# A nanobody against a thioredoxin family protein

The target is a thioredoxin family protein from Pseudomonadota: MNALVDLADPAAVTDALSCEWLVACLCAEWCGTCRDYHDSFASMQAQFPQAAFLWVDIETHADWADDMDIENFPTIMIQQDDAVRFLGTMLPYPGHLQRTLETLLNASGDARRPGESVPLDLRELLRMQAG

The starting nanobody, numbered sequentially along its chain: QVQLVESGGGLVQPGGSLRLSCAASGFLFRYNIMSWVRQAPGEGFEWVSSIIGDVATFDGDSAKGRFTTSRDDAKNTLYLQMSNLQPEDTGVYYCATDAVFGGVDEAGSWGQGTQVTVSS

This is the structural model for those sequences.
């Protein structure tokens, strides 16, 4: 992947579903911090072509936000296959997301936690979007 | 509100051990990154370790060999087990939310700290 996933494009959504790693930023257009962060988040996609980066406007995709109980923006979710690896507010400083992804992608010996309840499944949401 | 309360510091002789704790509330602890940061007397802040899930990363190889970072998600508690402590480890130890991998200038929320003093 070399650009943010266009959630309105079924081919882009299908390509995102083939990635082991999904990285979502949940935001609202009325949030100034979100507007300031968008270009930094988008530019990260090129640095991690093995992942799919999703910019999710919660007003356009309100059903995604309802399932996640999101109270603060920007909220970052990182999913490996079916496992949530990160979910929380992340300050929009340079390098925070990059260092977090580098740590998760380079982790050796980490077991996924089978049977663990997840707050949301980005793959399921993408499959529903592809329709 | 995010709340972080460090404890477990104290005075210890060189070569000794301490276990620091950080009680956390006000956020989804289980899915967040947690970090330890320290400040020696008269110095700036220094990143010690970060942990996501059960994956921990440390500042420098000697800290990795002497320190263990862990978490108990059921208790919303972050731990730092320190062994073979040296005078250079003296300082105030803070827990923090957010990714502080080698960059402390942009740390998120953190607590008031717990003093560790390593002295004869």
């Amino acid at each position: 992947m070399n650009a943010l996933v266009d959630l309105a494009d079924p081919a882009a959504v299908t390509d995102a579903l083939s990635c082991e790693w999904l990285v979502a930023c949940l935001c609202a257009e009325w949030c100034g911090t979100c507007r300031d962060y968008h270009d930094s988040f988008a530019s990260m996609q090129a640095q991690f072509p093995q992942a799919a980066f999703l910019w999710v406007d919660i007003e356009t995709h309100a059903d995604w936000a309802d399932d996640m109980d999101i109270e603060n923006f920007p909220t970052i979710m990182i999913q490996q296959d079916d496992a949530v690896r990160f979910l929380g507010t992340m300050l929009p400083y340079p390098g925070h997301l990059q260092r977090t992804l580098e740590t998760l992608l380079n982790a050796s010996g980490d077991a996924r936690r089978p049977g663990e309840s997840v707050p949301l499944d980005l793959r399921e949401l993408l499959r529903m979007q592809a329709g | 509100q995010v709340q972080l309360v460090e404890s477990g510091g104290g005075l210890v002789q060189p070569g000794g051990s301490l276990r620091l704790s950080c009680a956390a509330s006000g956020f989804l602890f289980r899915y967040n990154i947690m970090s330890w940061v320290r400040q020696a007397p008269g110095e700036g802040f220094e990143w010690v370790s970060s942990i996501i899930g059960d994956v921990a990363t440390f500042d420098g190889d000697s800290a990795k060999g002497r320190f263990t970072t862990s978490r108990d998600d059921a208790k919303n508690t972050l731990y730092l087990q320190m062994s073979n402590l040296q005078p250079e480890d003296t300082g105030v130890y803070y827990c923090a939310t957010d990714a502080v991998f080698g960059g402390v200038d942009e740390a998120g929320s953190w607590g008031q700290g717990t003093q560790v003093t390593v002295s004869s």

Every structure and binding outcome here is computed, not measured.

## Design 1: Gly53 to Leu

In simulations, the Gly53 to Leu variant binds less favorably than the parent sequence. This CDR2 glycine has no stable contact with the target, and with leucine the complex cannot be modelled reliably. The loop may need glycine's small size or backbone freedom. Gly53 stays.

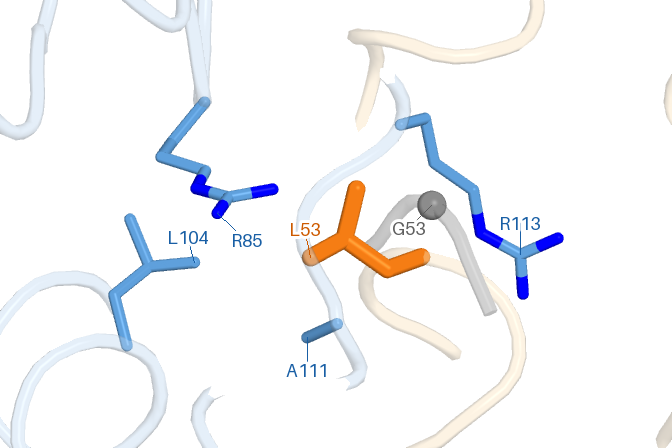
Gly53 to Leu near target Arg85, Leu104, Ala111 and Arg113, with the old side chain gray, the new one orange and target residues blue. Throughout, dashed lines are the polar contacts of just the one model drawn; the description keeps to bonds found in a majority of the models.

## Design 2: Ile33 to Trp

The Ile33 to Trp substitution boosts predicted affinity. In CDR1, isoleucine rests against target Phe86, whereas tryptophan reaches a target helix, lying against Thr103 and hydrogen bonding to Thr100. The indole probably suits these threonines because it offers both a broad face and an NH donor. Binder Tyr31 and Asn32 pick up Phe86, and this becomes the parent sequence.

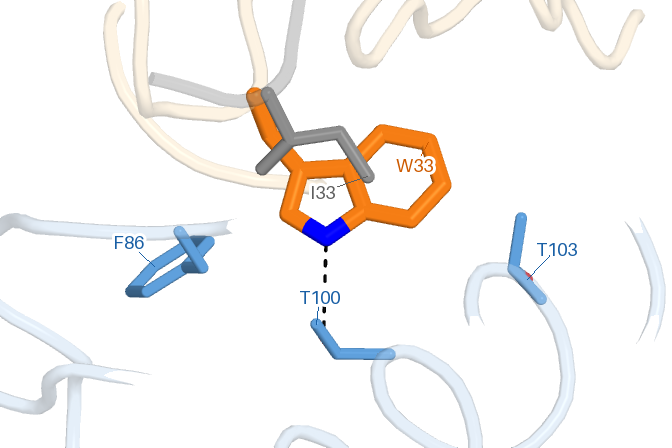
Ile33 to Trp, with target Phe86, Thr100 and Thr103.

## Design 3: Ile52 to Lys, Phe101 to Leu

With Ile52 to Lys and Phe101 to Leu, predicted binding falls far below the parent's. Ile52 in CDR2 had touched target Phe86, and Phe101 in CDR3 target Arg99; the variant has no dependable placement. A charge on a hydrophobic patch could be responsible, as could removing a ring from beside an arginine. Neither is kept.

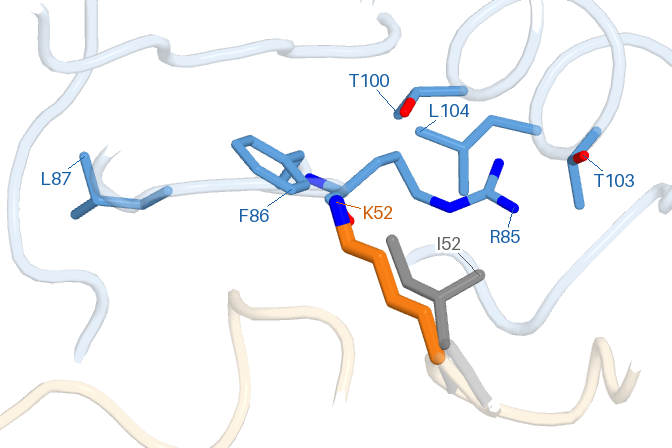
Ile52 to Lys, laid onto the earlier design's pose, with target Arg85, Phe86, Leu87, Thr100, Thr103 and Leu104.

## Design 4: Asp98 to Glu, Asp105 to Phe

Introducing Asp98 to Glu and Asp105 to Phe sharply lowers predicted affinity. In the parent's CDR3, Asp98 sits against target Leu91, and Asp105 makes a backbone hydrogen bond to target Tyr93. The variant's pose is too uncertain to read, though the larger side chains may disturb the loop. Both aspartates stay.

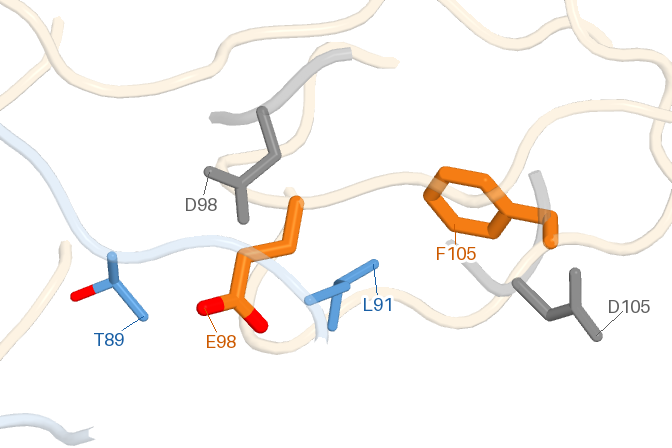
Asp98 to Glu and Asp105 to Phe, with target Thr89 and Leu91.

## Design 5: Leu28 to Ile, Gly108 to Arg

Carrying Leu28 to Ile and Gly108 to Arg, the binder is predicted to bind worse than the parent. In CDR3, glycine only grazed target Leu91, while arginine lies against target Thr89 and hydrogen bonds to it. In CDR1, however, isoleucine loses leucine's contact with target Leu87. That loss may outweigh the gain, but the effects cannot be separated, and both substitutions are dropped.

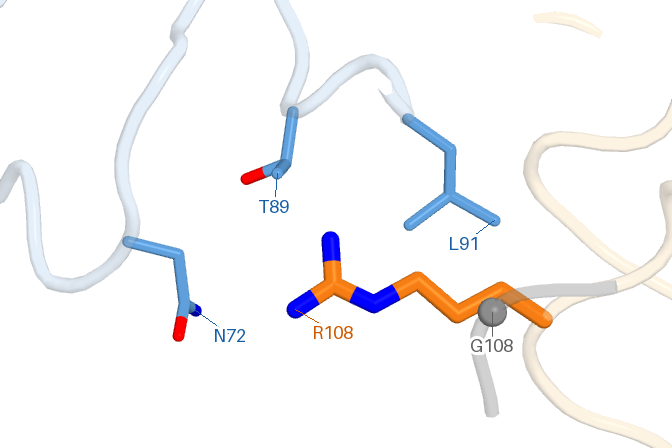
Gly108 to Arg, with target Asn72, Thr89 and Leu91.

## Design 6: Phe58 to Tyr

The Phe58 to Tyr variant is expected to bind about as well as the parent. Neither ring at this CDR2 position engages the target consistently, so the hydroxyl presumably has nothing to add. Phe58 remains.

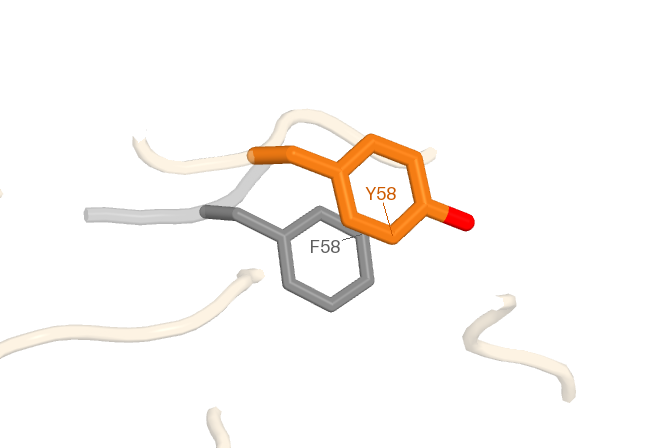
Phe58 to Tyr, with no target residue close enough to draw.

## Design 7: Val100 to Pro, Phe101 to Tyr

In the modelled complex, the variant with Val100 to Pro and Phe101 to Tyr binds far more favorably. Valine had no persistent contact, whereas proline nestles against target His96 and Arg99. Tyrosine keeps phenylalanine's contact with Arg99 and adds a backbone hydrogen bond to it. Elsewhere, binder Trp33 gains target Phe86, Phe58 reaches Thr103, and Val55 moves from Thr103 to Leu104.

Proline may stiffen CDR3 in a shape that fits this helix, although the credit belongs to the pair. Both enter the parent sequence.

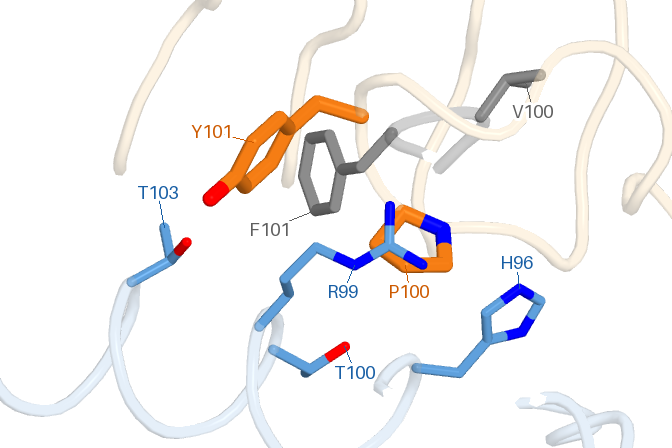
Val100 to Pro and Phe101 to Tyr, the old binder laid onto the new pose, with target His96, Arg99, Thr100 and Thr103.

## Design 8: Tyr31 to Asn

The Tyr31 to Asn substitution compromises predicted affinity. Asparagine preserves CDR1's main-chain hydrogen bond with target Leu87 and still touches Phe86 and Leu87, but loses Val84. The backbone pairing alone seems insufficient: this hydrophobic strand apparently also wants a large ring covering it. Tyr31 stays.

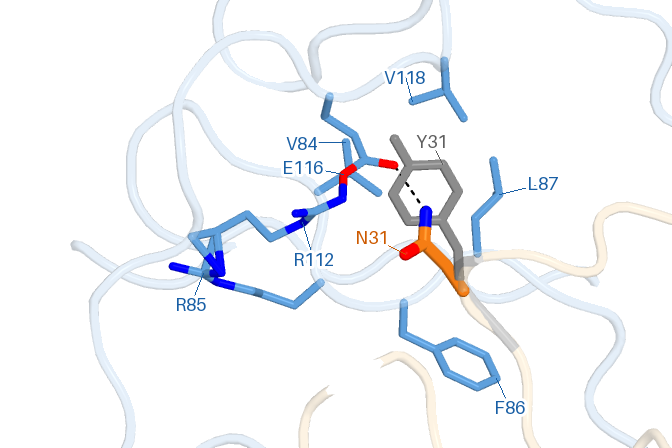
Tyr31 to Asn, with target Val84, Arg85, Phe86, Leu87, Arg112, Glu116 and Val118.

## Design 9: Asp98 to Thr, Tyr101 to Asp

With Asp98 to Thr and Tyr101 to Asp, computed binding greatly underperforms the parent's. Threonine gives up Asp98's light contacts with target Thr89, Leu91 and His96. Asp101 forms a salt bridge with target Arg99 but lacks the backbone hydrogen bond, and binder Asn32, Val55 and Phe58 lose contacts too. An exposed ion pair may be a poor trade for a ring, though position 98 could equally be at fault. Neither is kept.

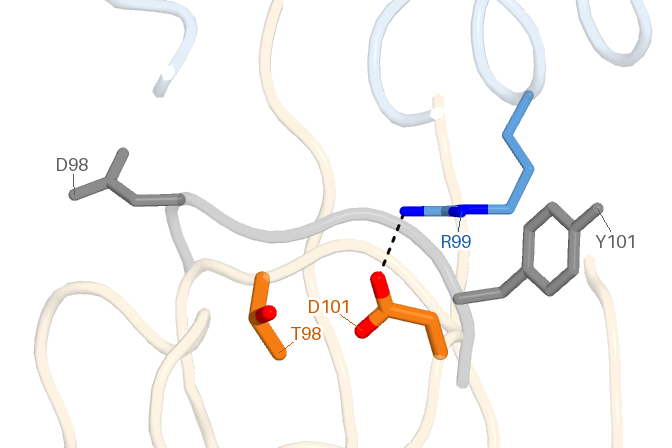
Tyr101 to Asp and Asp98 to Thr, the old binder laid onto the new pose, with target Arg99.

## Design 10: Leu28 to Tyr

Introducing Leu28 to Tyr raises predicted affinity. Tyrosine retains the contact with target Leu87, extends to Pro119 and hydrogen bonds to the backbone of Asp69. Reach seems to matter here, which would also fit the compact isoleucine losing touch in design 5. Tyr28 joins the parent sequence.

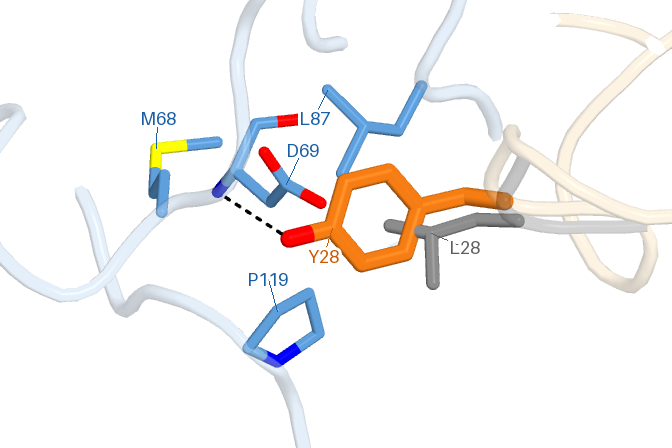
Leu28 to Tyr, with target Met68, Asp69, Leu87 and Pro119.

## Design 11: Pro100 to Ile, Asp105 to Glu

Carrying Pro100 to Ile and Asp105 to Glu, the binder is predicted to bind much worse. Isoleucine meets target His96 and Arg99 as proline does, and glutamate, like aspartate, only brushes target Tyr93. Binder Trp33 loses Thr103 and Arg30 leaves Arg112, but the contacts hardly explain so large a drop. Losing proline's backbone restraint is one possibility. The parent stands.

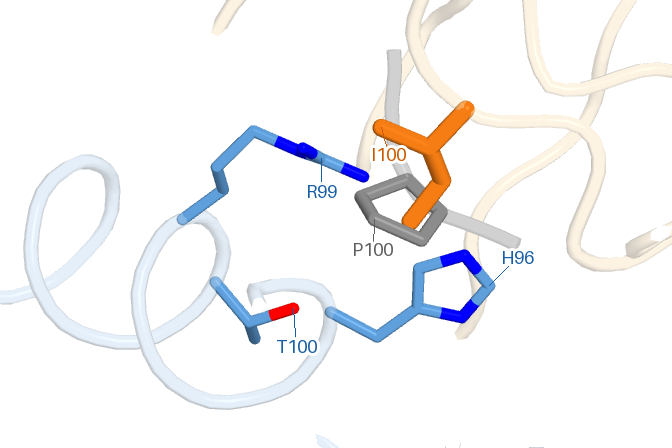
Pro100 to Ile, with target His96, Arg99 and Thr100.

## Design 12: Gly103 to Asp

The Gly103 to Asp variant is expected to bind about equally well. Both residues at this CDR3 position merely skim target Arg99, and no salt bridge forms, so a nearby opposite charge seems insufficient by itself. Gly103 is retained.

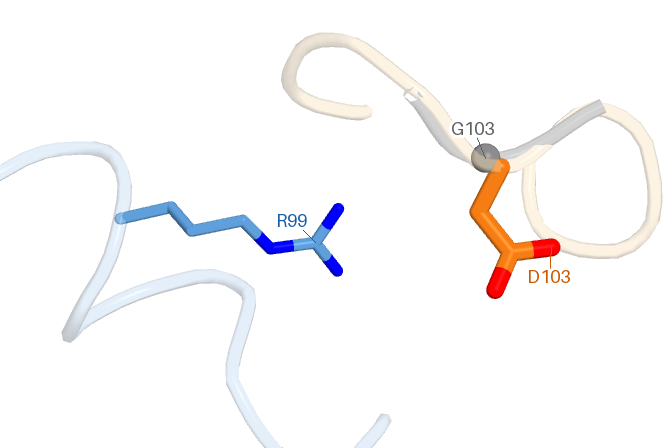
Gly103 to Asp, with target Arg99.

## Design 13: Phe58 to Tyr

Simulated in the current background, the Phe58 to Tyr variant again binds about as favorably as the parent. Phenylalanine now touches target Thr103; tyrosine does not, but binder Val55 shifts there from Leu104, and Trp33 settles against target Thr100. These rearrangements may cancel out. Phe58 stays.

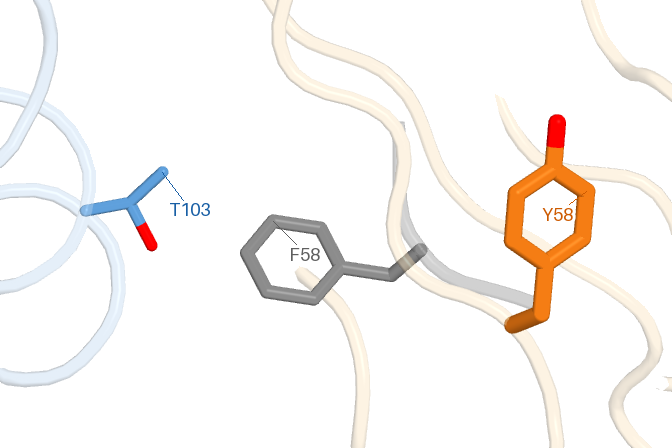
Phe58 to Tyr, with target Thr103.

## Design 14: Arg30 to Tyr, Ile52 to Leu

Together, Arg30 to Tyr and Ile52 to Leu boost predicted affinity. In CDR1, Arg30 had a salt bridge with target Glu116 but also pressed against the positive Arg112. Tyrosine instead hydrogen bonds to the backbone of Arg113 and rests on Gly115. Binder Tyr28 and Tyr31 gain contacts with the same loop, while Asn32 loses Phe86. Leu52 covers target Phe86 and Leu104 just as isoleucine did.

Relief of charge repulsion is a plausible explanation, though neither substitution is tested alone. Both are carried forward.

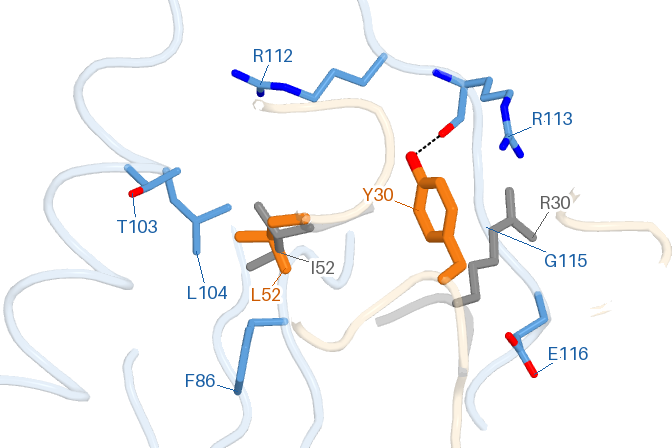
Arg30 to Tyr and Ile52 to Leu, with target Phe86, Thr103, Leu104, Arg112, Arg113, Gly115 and Glu116.

## Design 15: Asp54 to Glu

With Asp54 to Glu, predicted binding parallels the parent's. This CDR2 aspartate lies at the fringe of target Arg112 and Arg113, and glutamate grazes only Arg112. Binder Tyr30 loses its contacts with Arg113 and Gly115, and Tyr31 its contact with Gly115, suggesting that these are not individually critical. Asp54 remains.

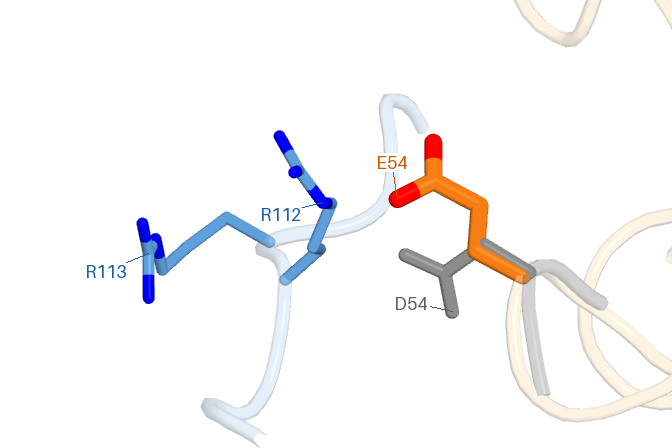
Asp54 to Glu, with target Arg112 and Arg113.

## What this target wants

Design 14 is the best overall, with a confidently modelled interface and far better predicted binding than the start. It carries Tyr28, Tyr30, Trp33, Leu52, Pro100 and Tyr101: QVQLVESGGGLVQPGGSLRLSCAASGFYFYYNWMSWVRQAPGEGFEWVSSILGDVATFDGDSAKGRFTTSRDDAKNTLYLQMSNLQPEDTGVYYCATDAPYGGVDEAGSWGQGTQVTVSS

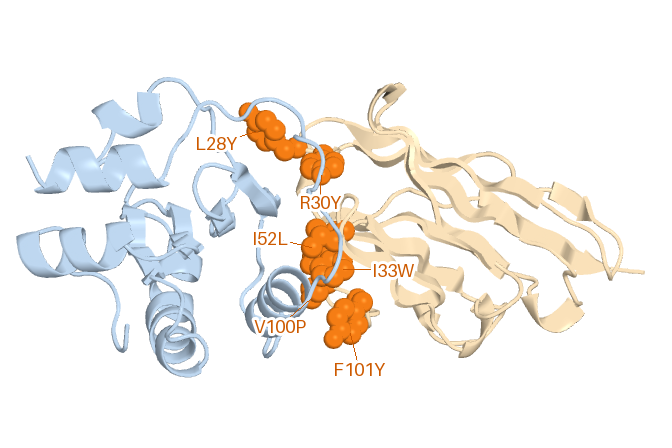
The final complex, with the target pale blue, the binder pale orange and side chains that differ from the start as orange spheres.

The predictions favor an aromatic CDR1 over the target's Val84–Leu87 strand and neighboring loops. Tyr31 supplies ring coverage and backbone pairing with Leu87, Tyr28 spans Met68, Leu87 and Val118, and Trp33 links Phe86 to the helix at Thr100 and Thr103. Single substitutions support all three. Beside target Arg112, neutral Tyr30 appears preferable to arginine.

In CDR2, they favor glycine at 53 and an aliphatic residue at 52 against target Phe86 and Leu104, while 54 and 58 tolerate conservative changes. In CDR3, they favor Pro100 with Tyr101 against target His96 and Arg99, which the unchanged binder Glu106 also engages through a hydrogen bond and a salt bridge.

They disfavor leucine at 53 and the smaller, polar asparagine at 31. On the weaker evidence of paired substitutions, they also argue against lysine at 52, losing the proline at 100 or the ring at 101, and replacing Asp98 or Asp105.